# Side-chain recognition on a ferritin-like surface

A methionine lay in the middle of this binding site, its flexible, sulfur-bearing side chain set among aromatic rings. It belonged to the target, a ferritin/DPS domain-containing protein from Bacillota.

Target sequence: MVTRHQKESHHQPNWCSAPEPYPVPRAERPNLYYAMLLLEDYTGVISEFTAATQYFHHSLRFQEGYDDLAELLECISITEMLHMQLLGETIQLLGSDPKFRTITENRPDYWQATYVYYGEGLYDRLSADIAAEISAIKQYRHHQQIINDCHVKELLGRIILDEECHLQLFREAAKKYCGQTEEESP

Starting minibinder, 66 residues: MTEAELLDYLIEEAKEAAKEAYEDFPEAASSPEKDDEASERVERAFFRFARIALRLFQLREERRRV

Structure prediction before any mutation:
Amino acid sequence: MVTRHQKESHHQPNWCSAPEPYPVPRAERPNLYYAMLLLEDYTGVISEFTAATQYFHHSLRFQEGYDDLAELLECISITEMLHMQLLGETIQLLGSDPKFRTITENRPDYWQATYVYYGEGLYDRLSADIAAEISAIKQYRHHQQIINDCHVKELLGRIILDEECHLQLFREAAKKYCGQTEEESP
Amino acid sequence: MTEAELLDYLIEEAKEAAKEAYEDFPEAASSPEKDDEASERVERAFFRFARIALRLFQLREERRRV
Repeated sequence: MVTRHQKESHHQPNWCSAPEPYPVPRAERPNLYYAMLLLEDYTGVISEFTAATQYFHHSLRFQEGYDDLAELLECISITEMLHMQLLGETIQLLGSDPKFRTITENRPDYWQATYVYYGEGLYDRLSADIAAEISAIKQYRHHQQIINDCHVKELLGRIILDEECHLQLFREAAKKYCGQTEEESP
Repeated sequence: MTEAELLDYLIEEAKEAAKEAYEDFPEAASSPEKDDEASERVERAFFRFARIALRLFQLREERRRV
């Protein structure tokens, strides 16, 4: 008898996210190298923490005159915080502590507020947010290629679906408010 | 008070709390120290903010259904 006890995360996708359910964090076995890669995704320069913080700041700045955009940035910032929880749980399963630092050559690099691009004005901020999503997708795909753990790869793939959704929403917002298409990657 | 009115009140209360918690975060993140203790202050400030922001988001979701 095949059971239907597939574990699903208690987290549900937000309206600004891909509709697929989130997997429950799992790891085949501890792996400190994989944990180091996920720490970069968690709290590095290109990371969920940097994105969550940046998008929330932009949301605050958009509240005057751009309420729908402010709510979009709020939703996306919250989604990045959910990704942080999923990544943090996975980092623990891999054997590391999800502190707000990355580890390079056994040395910590602590997260800094200077990672955040505060920006000025509508176009500048949306362009930075588009660039942030593009960079996140590239980094996650790179980590997927390196990591040989099916559970971790599944989580990263699920997060990428959200980042692709975020990228599309930011491009639509830029077109609506700025009459601009996305910038090419740097 | 209707359910919609109660939710609108709770949403406004949560917005104010989220703004206050977010304002504490830059202060914690501005520490000149770059060590585990300073990082833990940033973590605590952020997670306190994140819980309130999540609560706000959940209230907005519920409001949409009313």

The binder's first helix met the target's Phe49, Phe56, Leu60 and Trp111. Its second ran from the target's Tyr110, past Phe100 and the central Met81, to Glu71 and Trp15. Each trial altered the best design so far, called the template. All structures and binding changes were computed by a model, not measured.

## Trial 1: Phe25 to Lys, Asp35 to Thr

With Phe25 changed to Lys and Asp35 to Thr, predicted binding was far weaker. In the first helix, Phe25 had rested against the target's Phe49 and Trp111, while the loop residue Asp35 only grazed target Tyr110. The variant could not be placed reliably. A charge among aromatic rings was a plausible cause, but neither swap was tested alone.

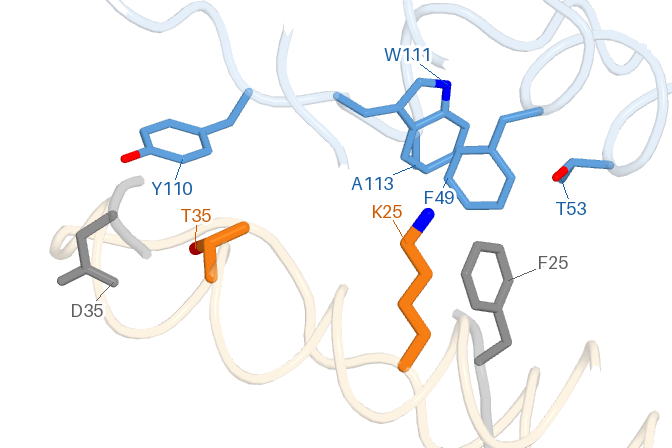
Phe25 to Lys and Asp35 to Thr, overlaid on the earlier pose, with old side chains gray, new ones orange and target residues, including Phe49, Tyr110 and Trp111, blue. Each close-up shows one of several predicted models, with close polar atoms joined by dashes; the text goes by what most predictions agree on, which may be fewer bonds.

## Trial 2: Ala50 to Lys

Swapping Ala50 to Lys was predicted to improve binding greatly, and the variant became the template. In the second helix, alanine had hardly reached target Met81, whereas lysine lay against it, probably using its hydrocarbon stem. Binder Leu54 also gained contact with target Ile78, although Phe25 parted from target Trp111 and Ala53 from target Met81.

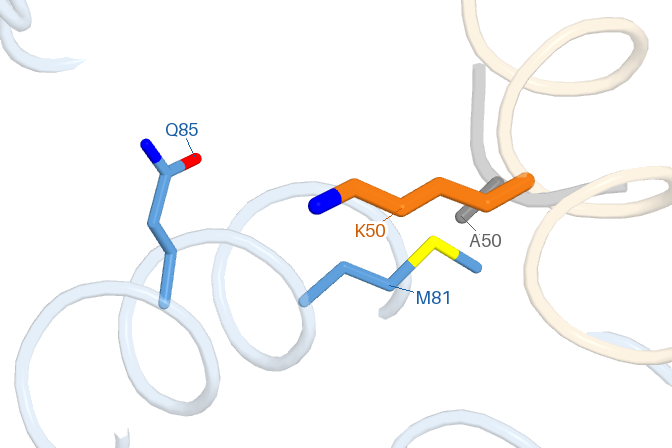
Ala50 to Lys beside the target's Met81 and Gln85.

## Trial 3: Arg64 to Gln

The Arg64 to Gln variant came out behind in the prediction. Near the binder's end, arginine had leaned on target Trp15 and formed a salt bridge with target Glu71. Shorter and uncharged, glutamine kept neither interaction, which probably explained the decline.

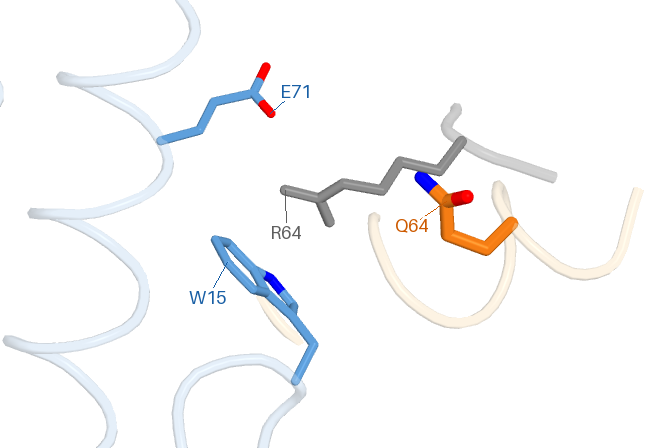
Arg64 to Gln near the target's Trp15 and Glu71.

## Trial 4: Lys50 to Gly, Leu56 to Lys

Changing Lys50 to Gly and Leu56 to Lys gave a much poorer predicted binder. These second-helix residues had touched the target's Met81 and Glu74, respectively, and no dependable arrangement emerged without them. Glycine lacks a side chain and tends to loosen helices, though its share of the loss was unresolved.

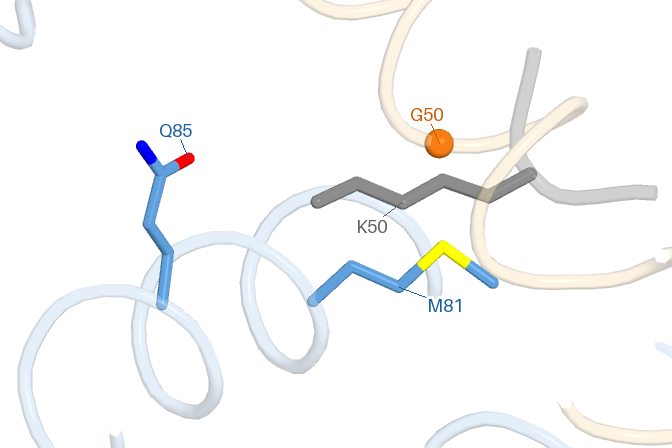
Lys50 to Gly beside the target's Met81 and Gln85.

## Trial 5: Ser39 to Leu

Ser39 to Leu was predicted to impair binding severely. Serine, early in the second helix, had sat against target Tyr110, and leucine reached the target's Lys99 and Phe100 as well. However, binder Asp36 lost a hydrogen bond to target Tyr110, and binder Glu43 lost its bond to the target backbone. The added bulk may have displaced these neighbours.

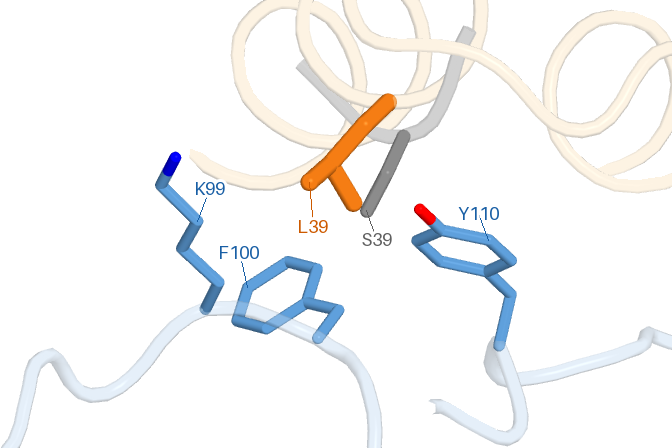
Ser39 to Leu among the target's Lys99, Phe100 and Tyr110.

## Trial 6: Glu43 to Asp

Shortening Glu43 to Asp left the design far behind in the prediction. From the second helix, glutamate had lain against the target's loop residue Phe100 and hydrogen-bonded to its backbone. With aspartate, the binder's placement became uncertain. Since the charge was unchanged, lost reach was a likely explanation.

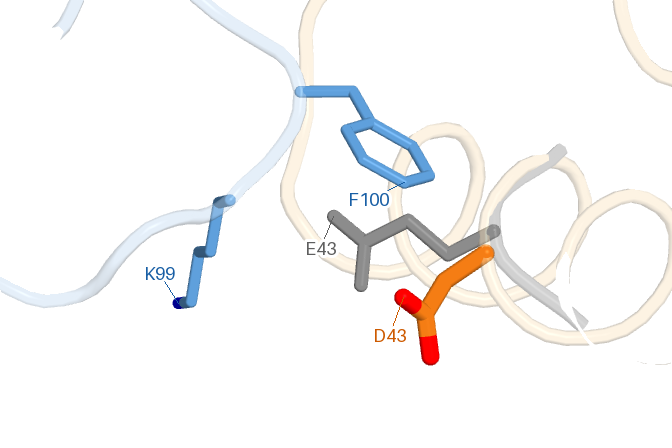
Glu43 to Asp near the target's Lys99 and Phe100.

## Trial 7: Lys19 to Thr, Pro26 to Met

The variant combining Lys19 to Thr and Pro26 to Met was expected to be a much stronger binder, and it became the template. Threonine kept lysine's contact with target Leu60. Proline had only brushed the target's Ala113 and Tyr118, whereas methionine settled against both and against target Thr53. Binder Phe25 also regained target Trp111. Better filling and a more regular first helix may have helped, but the swaps were not separated.

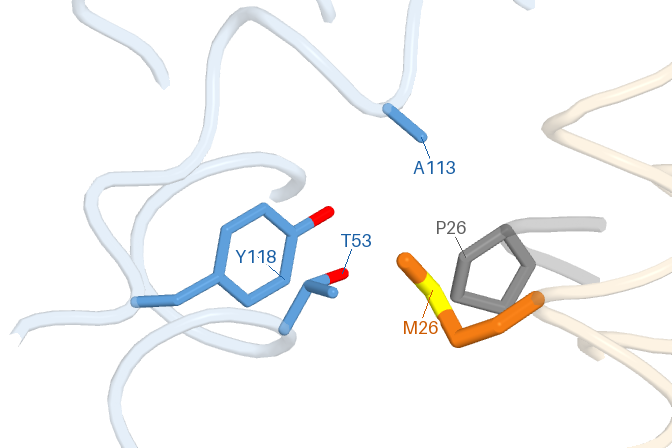
Pro26 to Met among the target's Thr53, Ala113 and Tyr118.

## Trial 8: Lys50 to Leu

After the swap of Lys50 to Leu, predicted binding was much weaker. Leucine still touched target Met81, but Asp36 lost its backbone hydrogen bond with target Tyr110, and Phe57 left target Trp15. Nonpolar contact with the methionine was apparently insufficient, suggesting that lysine's length or charged tip mattered.

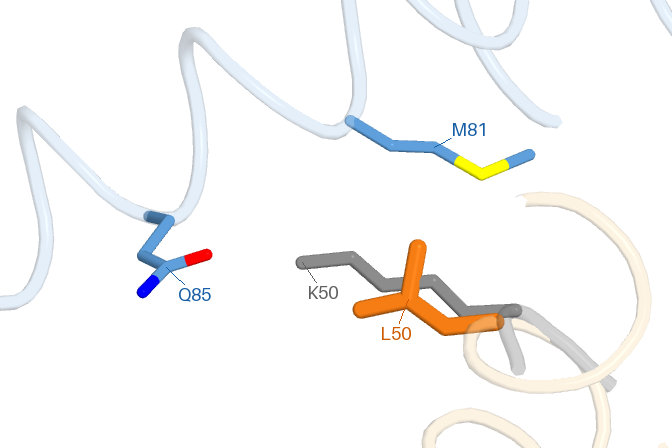
Lys50 to Leu beside the target's Met81 and Gln85.

## Trial 9: Phe46 to Leu, Phe57 to Leu

Together, Phe46 to Leu and Phe57 to Leu made a far poorer predicted binder. In the second helix, Phe46 had spanned the target's Phe49, Met81, Met84 and Phe100, of which leucine kept only Phe100. At position 57, leucine retained the target's Cys75 and Ile78 but lost its Asn14 and Trp15. Broad rings seemed to cover these patches better, though either swap could have dominated.

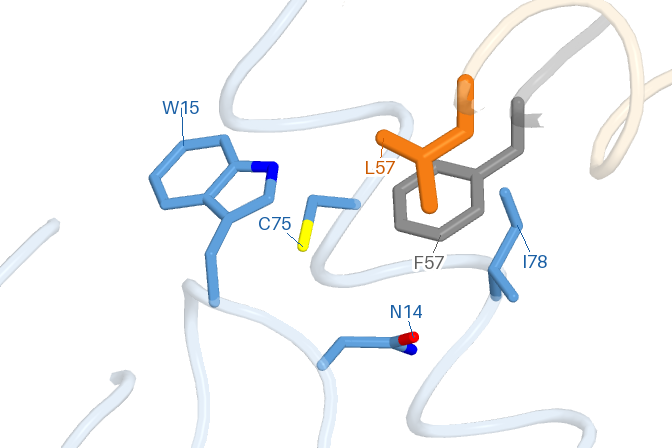
Phe57 to Leu among the target's Asn14, Trp15, Cys75 and Ile78.

## Trial 10: Tyr22 to Val

Tyr22 to Val was predicted to impair binding. This first-helix tyrosine had nestled among the target's Thr53, Phe56, His57 and Leu60, hydrogen-bonding to the Thr53 backbone. Valine merely skimmed Leu60, and new contacts elsewhere along the helix apparently did not make up for the ring.

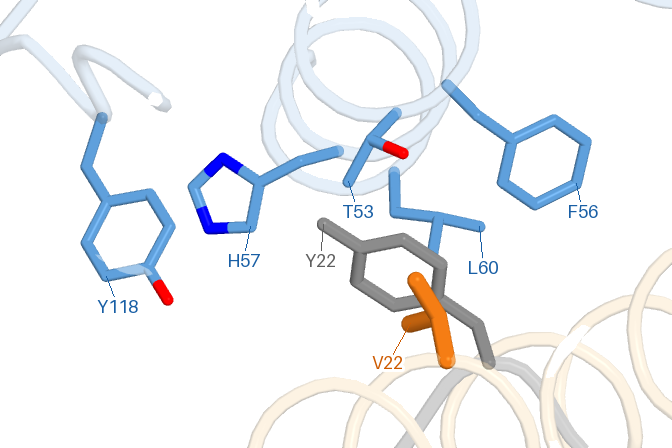
Tyr22 to Val near the target's Thr53, Phe56, His57 and Leu60.

## Trial 11: Ala53 to Met

Ala53 to Met left predicted binding about the same, and the template stood. Methionine reached from the second helix to the target's Phe56, Ile78 and Met81, where alanine had made little contact. Meanwhile Tyr22 lost its hydrogen bond to target Thr53, and Leu54 left target Ile78, perhaps cancelling the gain.

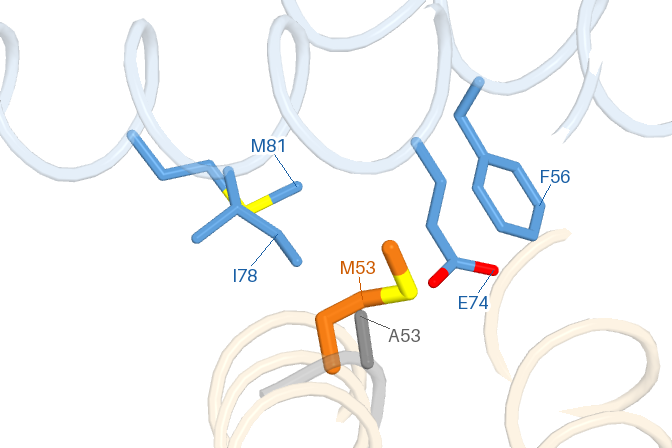
Ala53 to Met among the target's Phe56, Ile78 and Met81.

## Trial 12: Phe47 to Asp

The Phe47 to Asp variant came out roughly level in the prediction and was not kept. The second-helix ring had touched target Phe100, while aspartate found no lasting partner. This aromatic contact therefore appeared dispensable.

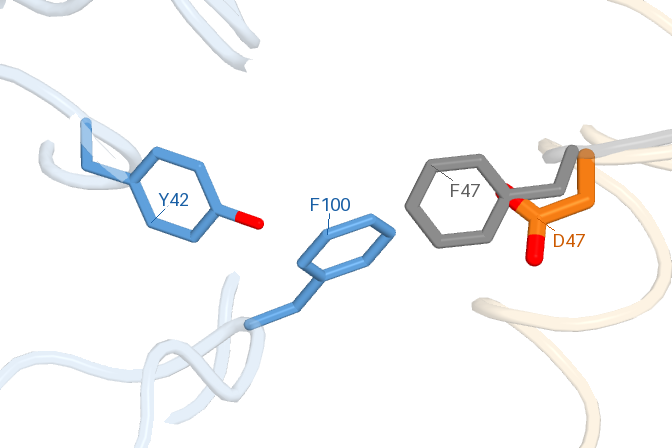
Phe47 to Asp near the target's Tyr42 and Phe100.

## Trial 13: Lys50 to Tyr

With Lys50 changed to Tyr, the design was expected to be a weaker binder. Tyrosine kept contact with target Met81 and added a hydrogen bond to target Gln85, but binder Leu54 lost target Ile78. A rigid, neutral ring may have suited this position less than a flexible, charged chain.

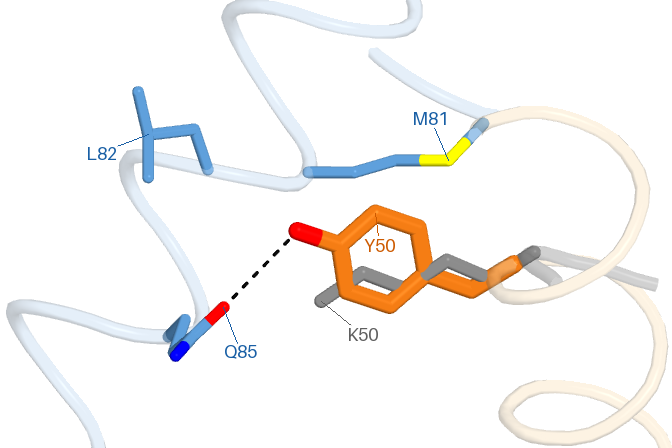
Lys50 to Tyr beside the target's Met81, Leu82 and Gln85.

## Trial 14: Glu43 to Leu, Leu54 to Ile

Glu43 to Leu with Leu54 to Ile fell far behind in the prediction. The new residues still touched the target's Phe100 and Ile78, respectively, but leucine could not hydrogen-bond to the Phe100 backbone. Binder Tyr22 and Asp36 also lost hydrogen bonds. Removing polarity at position 43 was a plausible cause, although isoleucine's branching could also have strained the helix.

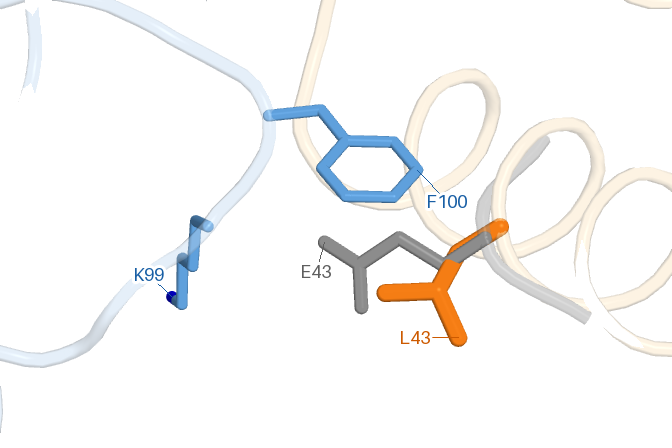
Glu43 to Leu near the target's Lys99 and Phe100.

## Trial 15: Asp36 to Glu

Lengthening Asp36 to Glu made little difference to predicted binding, so aspartate stayed. At the start of the second helix, hydrogen bonding with target Tyr110 gave way to simple packing on it. That exact polar geometry seemed unnecessary.

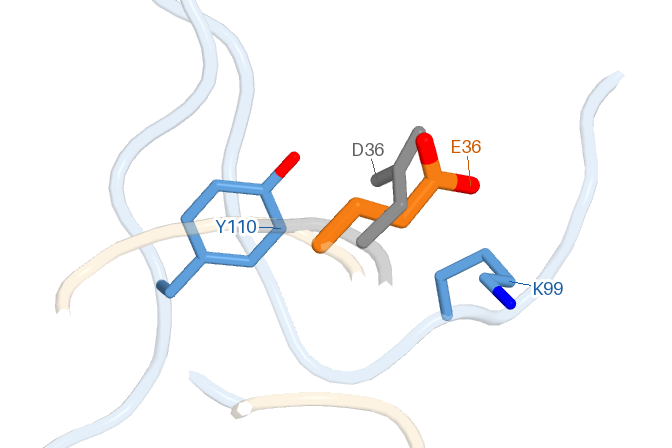
Asp36 to Glu near the target's Lys99 and Tyr110.

## Trial 16: Phe47 to Gln, Ala53 to Leu

Pairing Phe47 to Gln with Ala53 to Leu produced a comparable predicted binder, which was not carried forward. Glutamine gave up target Phe100, while leucine met the target's Phe56, Ile78 and Met81. Binder Tyr22 again lost its hydrogen bond. The result matched the tolerance seen when each position was changed separately.

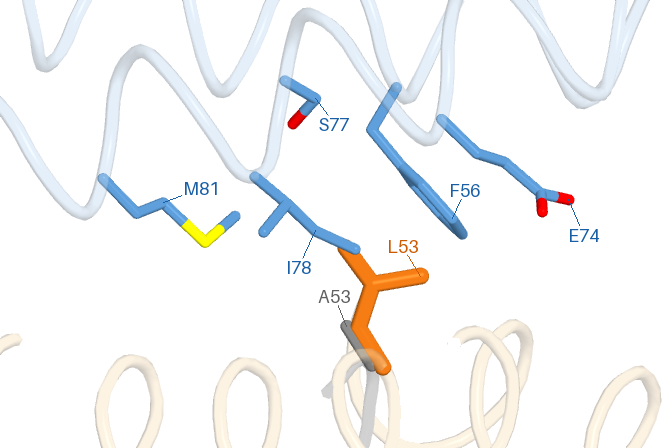
Ala53 to Leu among the target's Phe56, Ile78 and Met81.

## Trial 17: Lys50 to Arg, Arg60 to Gln

With Lys50 changed to Arg and Arg60 to Gln, predicted binding held about steady, and the template remained. Arginine at position 50 preserved contact with target Met81 and hydrogen-bonded to target Gln85. Further along the helix, glutamine replaced salt bridges to the target's Glu71 and Glu74 with a hydrogen bond to Glu74. Both swaps may have been neutral, or one may have offset the other.

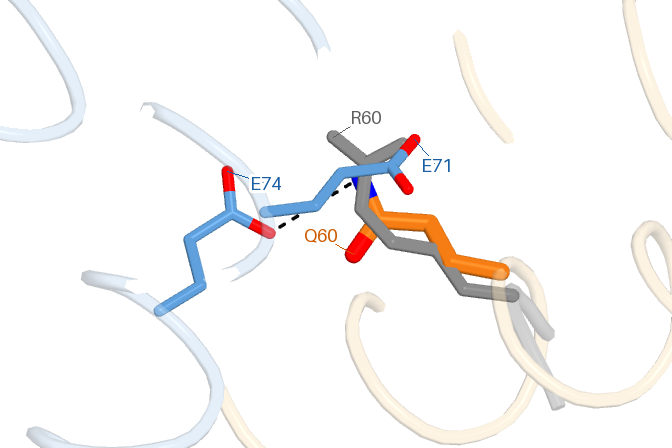
Arg60 to Gln beside the target's Glu71 and Glu74.

## Trial 18: Glu40 to Met, Glu43 to Arg

Glu40 to Met with Glu43 to Arg came out about even in the prediction and was not adopted. Position 40 lost its salt bridge to target Lys99, which paired with binder Asp36 instead. Arginine lay against target Phe100 without the backbone hydrogen bond, so that bond was not indispensable here. New hydrogen bonds, from Tyr22 to target His57 and from Ala29 to target Ala113, may have compensated.

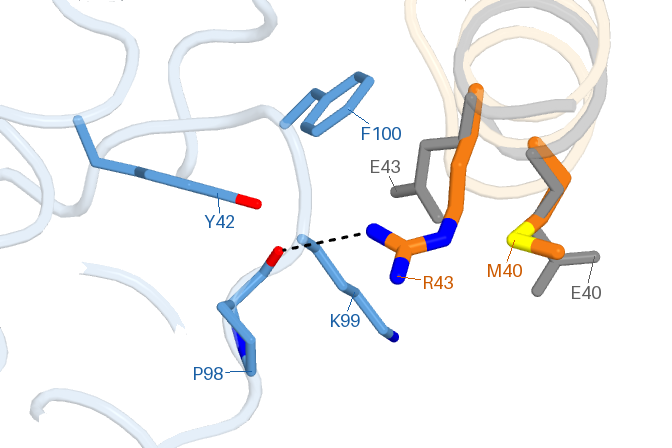
Glu43 to Arg and Glu40 to Met near the target's Tyr42, Pro98, Lys99 and Phe100.

## The resulting design and the target's preferences

The best design overall was that of trial 7, carrying Lys19 to Thr, Pro26 to Met and Ala50 to Lys. Its predicted binding was far stronger than the starting design's, and its interface was modelled with confidence.

Final sequence: MTEAELLDYLIEEAKEAATEAYEDFMEAASSPEKDDEASERVERAFFRFKRIALRLFQLREERRRV

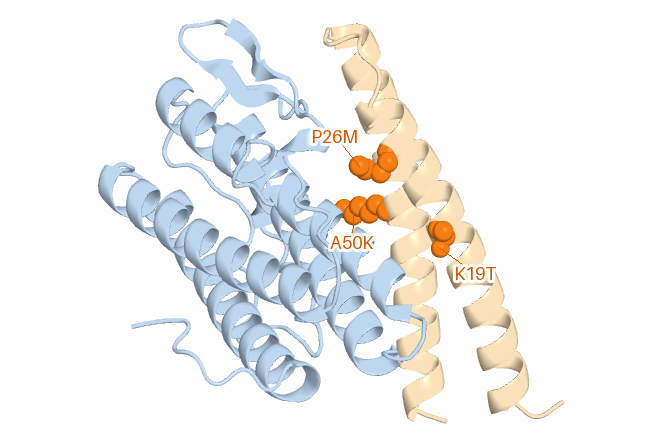
The whole final complex, with the target pale blue, the binder pale orange and side chains that differ from the start as orange spheres.

On the binder's first helix, the predictions favored an aromatic ring at position 22, facing the target's Thr53 and Phe56. Paired swaps also supported Phe25 against target Phe49 and Trp111, and Met26, accompanied by Thr19, reaching toward target Tyr118.

On the second helix, they favored a long, flexible, positively charged residue at position 50 over target Met81, a small one at 39, a long polar one at 43, and Arg64 beside target Trp15 and Glu71. The rings of Phe46 and Phe57 were supported as a pair. Binder positions 36, 47 and 53 tolerated the replacements tried.

The swaps to avoid, by these predictions, were leucine at 39, aspartate at 43, valine at 22, glutamine at 64, and small, purely nonpolar or aromatic residues at 50. Extra contact alone did not ensure a predicted gain, particularly when existing interactions were lost elsewhere.